# Substitutions in a minibinder against DnaJ homolog subfamily C member 24

The starting design is a two-helix, 72-residue minibinder lying against DnaJ homolog subfamily C member 24. All structures and binding outcomes here are computed predictions, not measurements.

Target sequence: MMAFEQIPKKDWYSILGADPSASMSDLKQKYQKLILLYHPDKQSADVPAGTVEECIQKFIEIDQAWKILGNEETKKEYDLQRQEGDLRNTGPVDAQVYLEEMCWNEDDHTFSLSCRCGGKYSVSKDEAEEVTLISCDTCSLIIELLHYG

Starting design: SLMERVMELIRLVMRRTYERIRQILRRAYRELKKASKRSRRYIIRRAMRLIRNALREAMRNIRKLLAILSPQ

Here is the predicted structure of the unmutated complex.
């Protein structure tokens, strides 16, 4: 079963201690080292009992990560889902507003709203009906301009 | 297909970048109409910096998307 599309994604690269740009060979090395470190058979001699349960949990997580990252097809699907999520959230919509919630400026015929970074969002009256996304003039935040109906 | 999904996301990046650059230029144009001589250089420099940053971010995202298609 693959990772769920809209549920918080586990970072399988982090679980293997690897960079997302790591090669399959590097990922395999990371996996092999971690499996040896947390293998239940290797823990019994020098490890307290509560620590054994923690090692088993880690071993399970590491194996789950390898099921996704160790196969080219599942890794590509996971990477695509990660990147799609990042892109759809990377201009995070900071707010959804209607035009009447914005401030009118008579001098330049624009609607504006303060950004939490100290800059502002603005759109001209002429473009207001066509625009759905307005970006801050200072930072990377965006707002969605909602239209009735 | 994987290729079609990657291409759809690349088109999204390109459209958002175009819209961002358009807004930067429109803001700069409005500010230049009101600007003193001293302010004009600042307005132009800021616009150029913002455009450069938008293009850099677009290229980074596209590289990540294309990397998904390459073999390991």
């Amino acid at each position: 079963m693959m990772a769920f599309e809209q549920i918080p994604k586990k970072d399988w690269y982090s679980i293997l201690g690897a960079d997302p740009s790591a090669s399959m060979s590097d990922l395999k090395q990371k996996y092999q080292k971690l499996i040896l470190l947390y293998h239940p058979d290797k823990q019994s001699a020098d490890v307290p009992a509560g620590t054994v349960e923690e090692c088993i949990q880690k071993f399970i997580e590491i194996d789950q990560a390898w099921k996704i990252l160790g196969n080219e097809e599942t890794k590509k699907e996971y990477d695509l889902q990660r990147q799609e999520g990042d892109l759809r959230n990377t201009g995070p919509v900071d707010a959804q507003v209607y035009l009447e919630e914005m401030c009118w400026n008579e001098d330049d015929h624009t609607f504006s709203l303060s950004c939490r970074c100290g800059g502002k969002y603005s759109v001209s009256k002429d473009e207001a009906e066509e625009v759905t996304l307005i970006s801050c003039d200072t930072c990377s935040l965006i707002i969605e301009l909602l239209h009735y109906g | 297909s994987l290729m079609e999904r990657v291409m759809e996301l690349i088109r999204l990046v390109m459209r958002r970048t175009y819209e961002r650059i358009r807004q930067i230029l429109r803001r700069a144009y409005r500010e230049l109409k009101k600007a003193s001589k001293r302010s004009r250089r600042y307005i132009i420099r800021r616009a150029m910096r913002l455009i450069r940053n938008a293009l850099r971010e677009a290229m980074r995202n596209i590289r990540k998307l294309l990397a998904i298609l390459s073999p390991q």

The binder's L2, L9 and V13 in helix 1, with L65 and I68 in helix 2, cover the target's helical stretch from K76 to L87. Binder R5 and R27 form salt bridges with target E77 and D137, respectively. Each mutant alters the working design, the best binder so far.

## 1. R20K, Q23A, N53M

With R20K, Q23A and N53M, the binder is predicted to hold the target more firmly. In helix 1, K20 settles on target I142 and A23 grazes the neighbouring strands. In helix 2, M53 reaches target C139, where asparagine had no steady partner. Added nonpolar contact may help, though the credit cannot be divided. All three are carried forward.

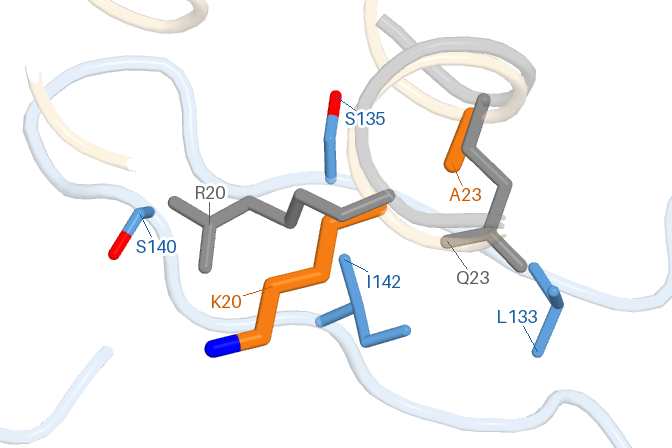
R20K and Q23A, old side chains gray and new orange, with target L133, S135, S140 and I142 in blue. Dashes in these pictures mark polar contacts in a single prediction; the text goes by what most predictions agree on, which may be fewer bonds.

## 2. E57L

Against the target, E57L makes for a worse predicted binder. The helix 2 glutamate hydrogen-bonds to target S140. Leucine cannot, and finds no lasting contact instead, which probably explains the loss.

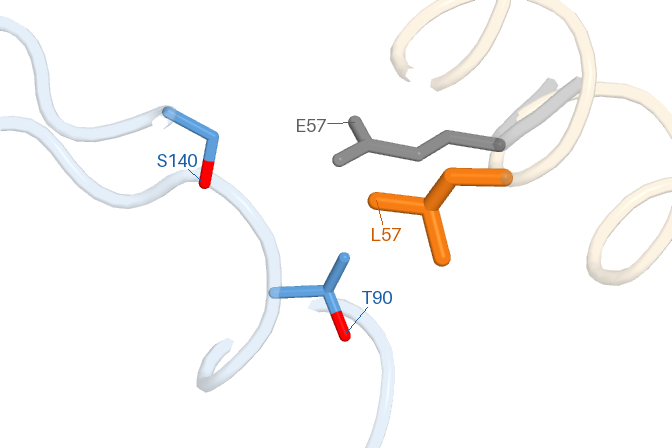
E57L with target T90 and S140.

## 3. L2R

In the L2R mutant, modelled binding is about as strong as in the working design. Arginine keeps leucine's contacts with target K76 and L80 and adds salt bridges to E73 and E77, but repulsion from K76 may offset them. Leucine stays.

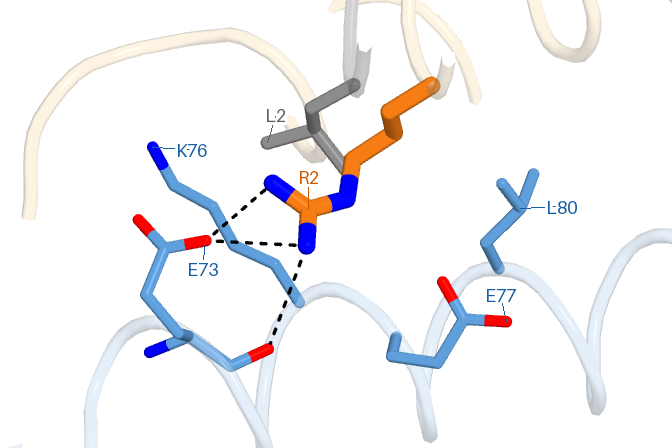
L2R with target E73, K76, E77 and L80.

## 4. R49L, K64A

Between the working design and the R49L, K64A mutant, the better predicted binder is the working design. On helix 2, L49 loses arginine's light touch on target D137 and T138, while A64 scarcely reaches target Q83, where lysine rested. Either loss could be responsible.

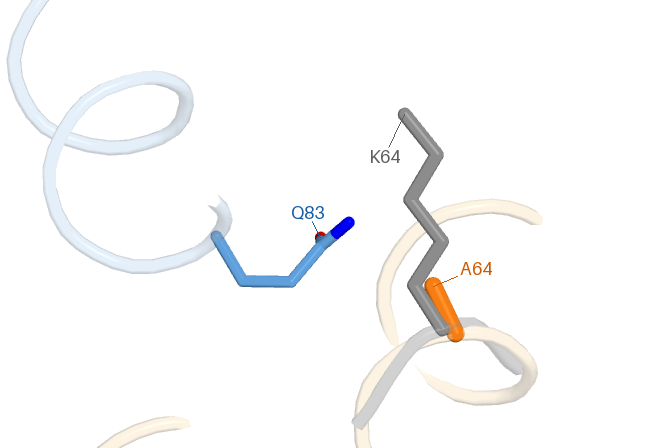
K64A with target Q83.

## 5. E8R, L69R

With E8R and L69R, the binder is expected to bind far less tightly. Reversing the charge at position 8 removes a salt bridge to target R88 and presumably introduces repulsion. Position 69 also loses its backbone hydrogen bond to target K76, so both helices give up polar attachments.

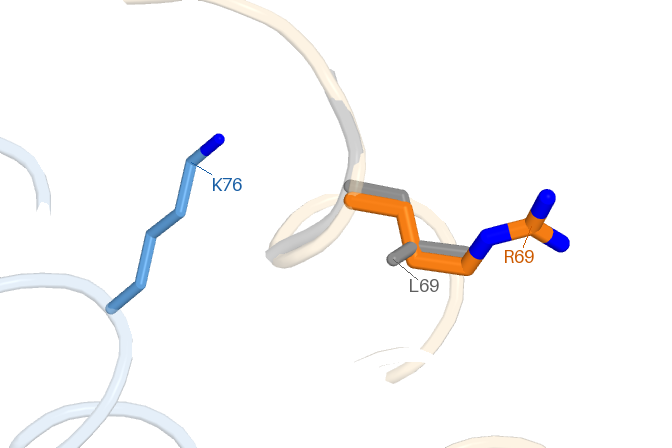
L69R with target K76.

## 6. L9Y, R16A

For L9Y with R16A, predicted affinity is far lower. L9 lay against target E84 and L87, and R16 hydrogen-bonded to the backbone of that same L87. The mutant cannot be placed reliably, so crowding by tyrosine and loss of arginine's reach remain guesses.

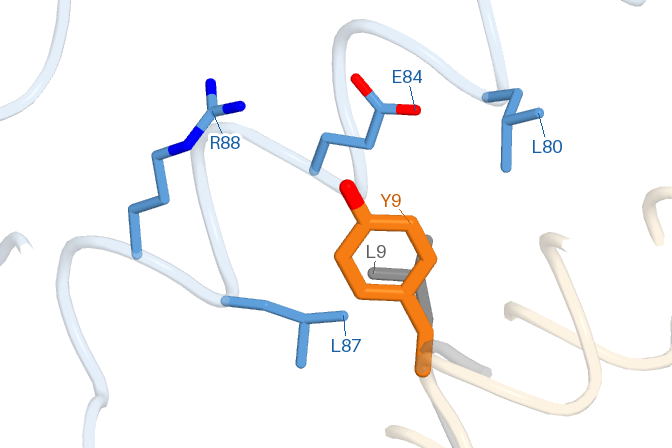
L9Y with target L80, E84, L87 and R88.

## 7. A23K, K64S

With A23K and K64S, the modelled binder holds the target far less firmly, and its placement is uncertain. Lysine may fit poorly near the nonpolar target residues L133 and I142, which alanine just brushed. Serine may be too short to replace K64 against target Q83.

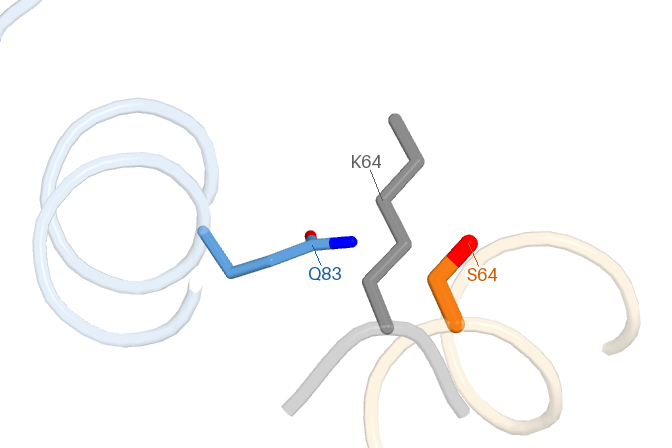
K64S with target Q83.

## 8. R27W

R27W makes for a worse predicted binder. This helix 1 arginine hydrogen-bonds to target S122 and the S135 backbone while lying against D137. Tryptophan rests on target L133 instead, and the binder shifts. The site seems to prefer a flexible hydrogen-bond donor to a bulky ring.

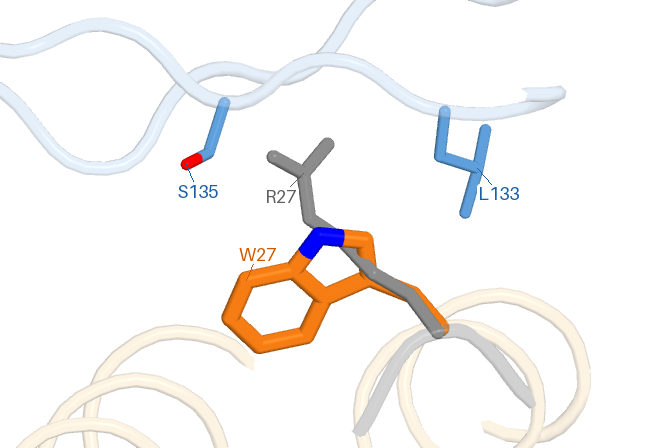
R27W with target L133 and S135.

## 9. R30M, R46E

In the R30M, R46E mutant, computed binding is weaker than in the working design. Methionine gives up helix 1's salt bridge from R30 to target E127, and glutamate in helix 2 loses arginine's contact with target D137. Together they make the binder less positive opposite acidic residues, a plausible cost.

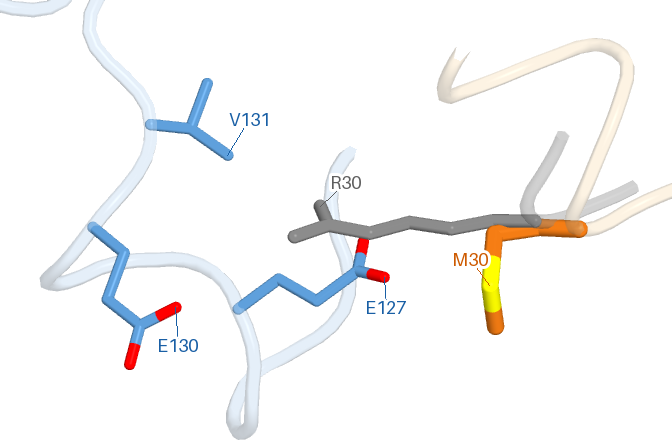
R30M with target E127, E130 and V131.

## 10. K20R, L50I, M53Q

Of the working design and the K20R, L50I, M53Q mutant, neither is predicted to bind better. R20 keeps contact with target I142 and hydrogen-bonds to the S140 backbone. Positions 50 and 53 move from the target's D137 to C139 stretch onto S140. Gains and losses may cancel, and the set is not kept.

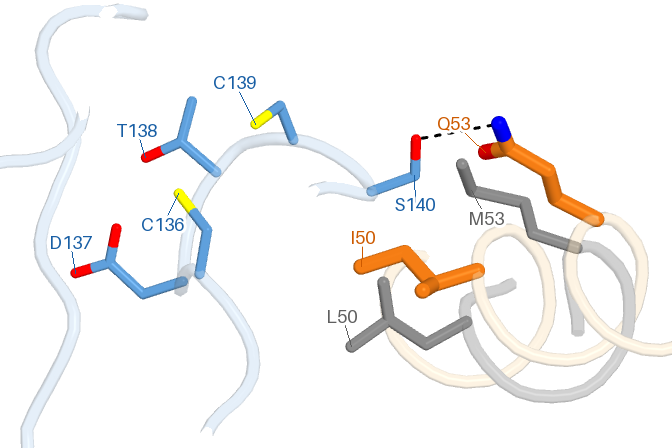
L50I and M53Q with target C136 through S140.

## 11. L9D

With L9D, the binder is predicted to bind far less tightly, with no dependable placement. Leucine covered target L87 and E84. Aspartate would remove that nonpolar surface and put a negative charge beside E84, so this position probably needs a hydrophobic side chain.

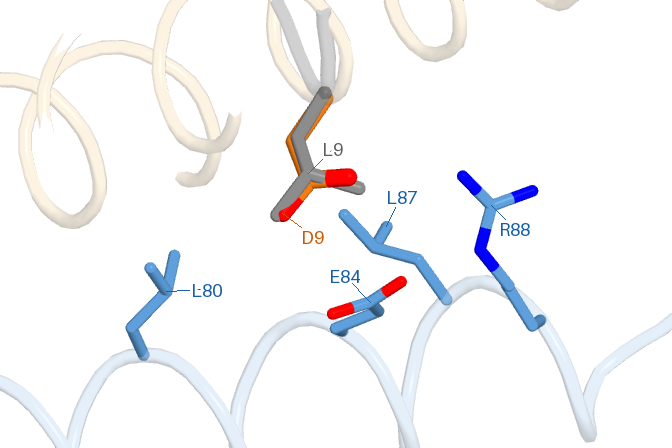
L9D, laid onto the earlier pose, with target L80, E84, L87 and R88.

## 12. I24L, L65Y, S70A

For I24L, L65Y and S70A together, computed affinity is far lower. L65 sat against target Q83, whereas I24 only skimmed target S135, and S70 target E72 and K76. Tyrosine might be too large, but without a trustworthy pose the cause stays open.

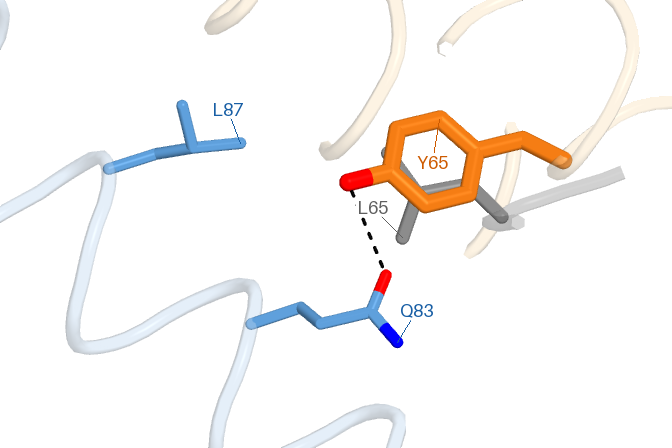
L65Y with target Q83 and L87.

## 13. A23M, I68V

With A23M and I68V, the binder is expected to hold the target less firmly. Methionine engages target L133 and I142 more fully than alanine did, but the shorter valine, late in helix 2, no longer reaches target Q83. Binder K64 loses Q83 too. Either substitution could be unsettling the fit.

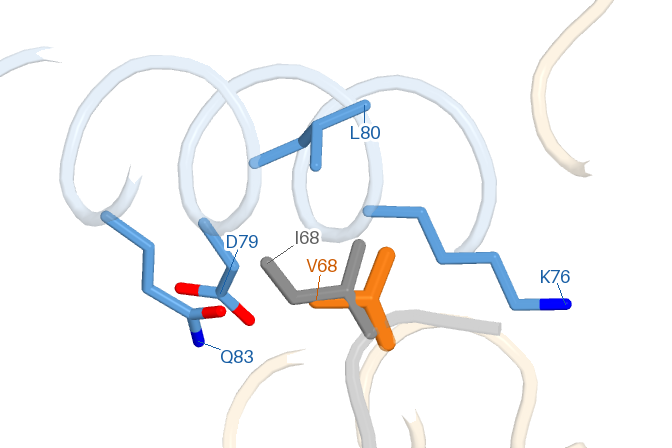
I68V with target K76, D79, L80 and Q83.

## 14. L65M, P71N

L65M with P71N makes for a far worse predicted binder. M65 keeps target Q83 and adds L87, while N71, in the tail, trades proline's faint contact with target E72 for a backbone hydrogen bond to K76. Elsewhere, binder E8 loses its salt bridge and L2 and I68 lose some packing. The local contacts do not explain so large a drop.

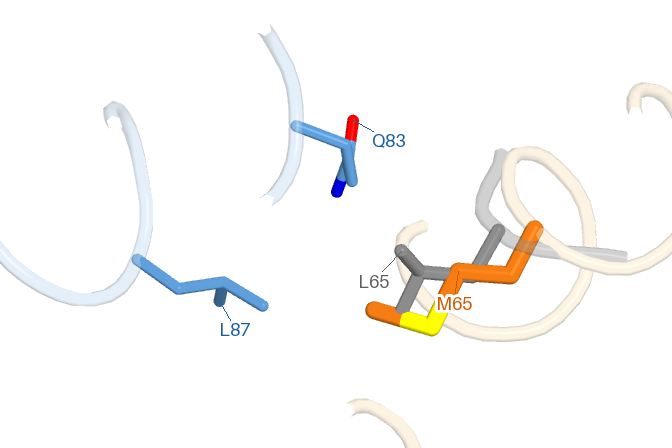
L65M with target Q83 and L87.

## 15. L50I

In the L50I mutant, predicted binding is stronger than in the working design. Isoleucine keeps target D137 and T138 and exchanges C139 for S140, so branching nearer the backbone may suit this loop. The gain suggests that K20R, M53Q or both masked a benefit in mutant 10. L50I is carried forward.

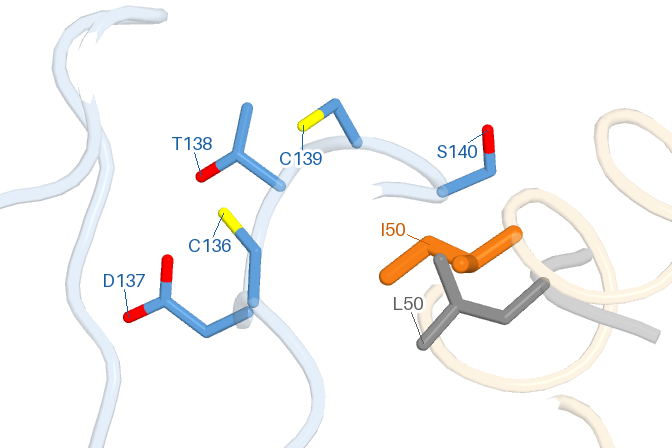
L50I with target C136 through S140.

## 16. R16H, A23D, R27H

Between the working design and the R16H, A23D, R27H mutant, the better predicted binder is by far the working design. H16 loses the hydrogen bond to target L87, D23 leaves target L133 and S135, and H27 gives up target S122 and the D137 salt bridge for L133. The histidines may lack reach, and aspartate probably sits poorly by a nonpolar patch.

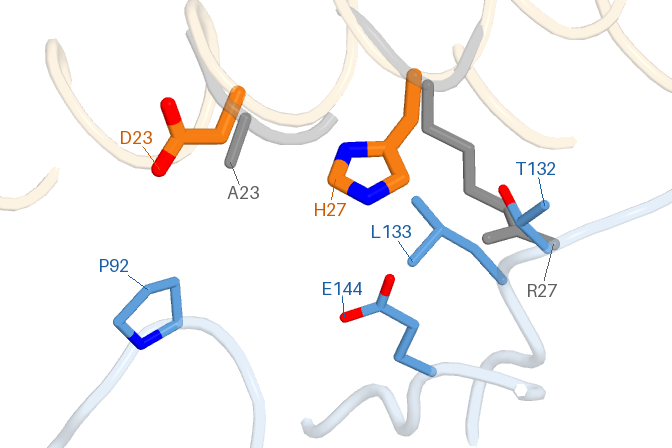
R27H and A23D with target P92, T132, L133 and E144.

## 17. R16Y, E19I

With R16Y and E19I, the modelled binder appears to bind more tightly. Tyrosine forgoes arginine's hydrogen bond to target L87 but stays on G91 and P92. Isoleucine joins it at P92, where glutamate had only grazed target L133, and binder K20 also reaches the proline. Nonpolar cover for that ring probably accounts for their joint gain, and both are kept.

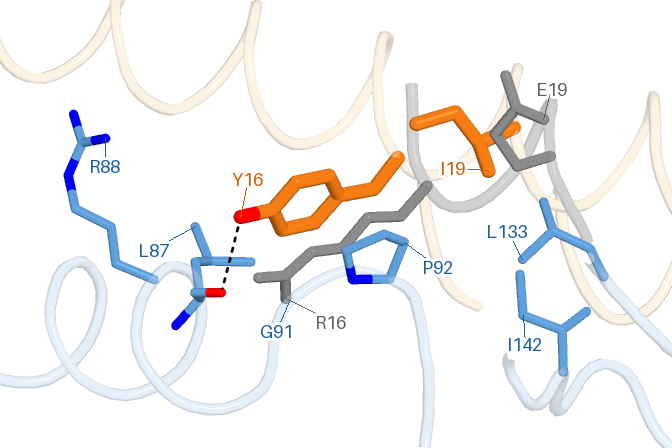
R16Y and E19I with target L87, G91, P92 and L133.

## 18. N61M

For N61M, predicted affinity is similar to that of the working design. This helix 2 position swaps a glancing contact with target L87 for one with Q83, and seems too peripheral to matter much. Asparagine stays.

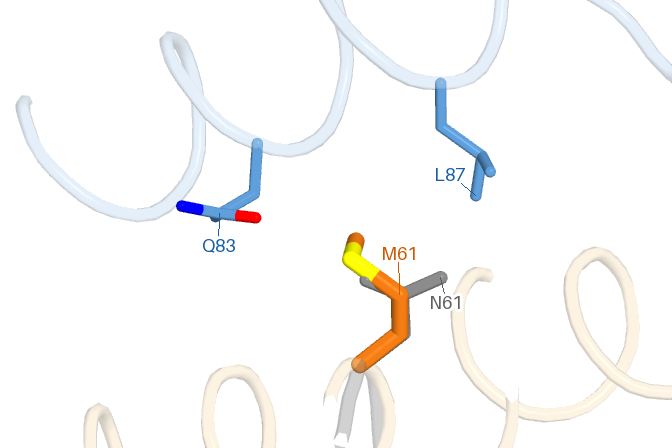
N61M with target Q83 and L87.

## 19. R30I

With R30I, the binder is predicted to hold the target about as firmly. Isoleucine still lies against target E127, without the salt bridge or the V131 contact. The charge therefore looks dispensable here, hinting that R46E mattered in mutant 9, although the background and replacement differ. Arginine stays.

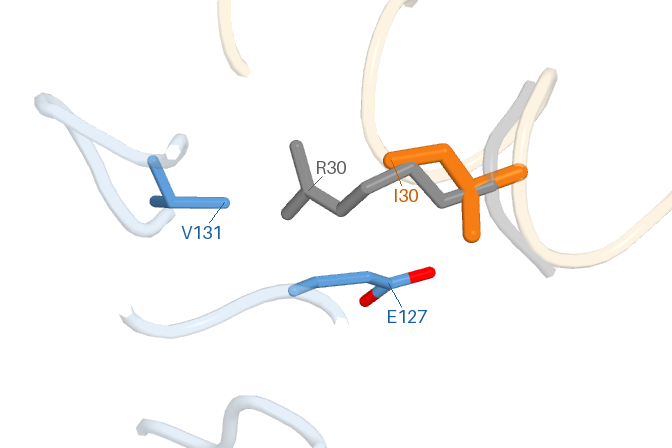
R30I with target E127 and V131.

## What this target wants

The best design is mutant 17, carrying R16Y, E19I, R20K, Q23A, L50I and N53M. It is predicted to bind far better than the start, with a confidently modelled interface.

Final design: SLMERVMELIRLVMRYTYIKIRAILRRAYRELKKASKRSRRYIIRRAMRIIRMALREAMRNIRKLLAILSPQ

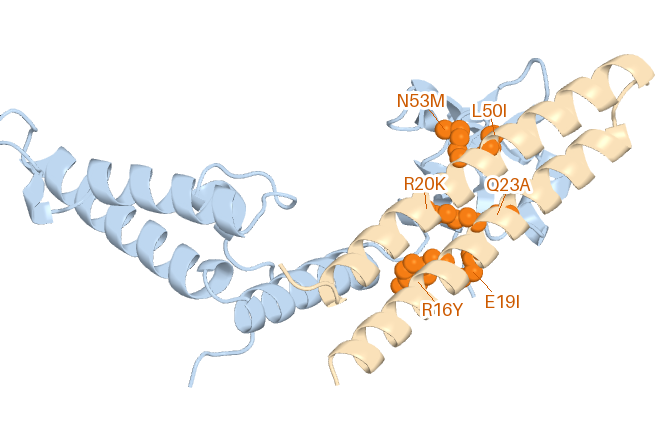
The final complex, target pale blue and binder pale orange, with side chains that differ from the start as orange spheres.

Along the target's K76 to R88 stretch, the predictions favor aliphatic binder residues, most clearly L9, with L65 and I68 alongside. They also favor keeping binder E8 opposite target R88 and binder K64 against target Q83, though these were changed only in combinations.

At target P92, they favor the aromatic and aliphatic pair Y16 and I19. Around the target's S135 to S140 segment, they favor branched I50 and hydrogen bonding from R27 and E57, with K20, A23 and M53 supported as a group.

They argue against an acid at binder position 9, a ring at 27 and leucine at 57, and less certainly against charge at 23 or an acid at 46. An extra salt bridge alone is no promise of better predicted binding.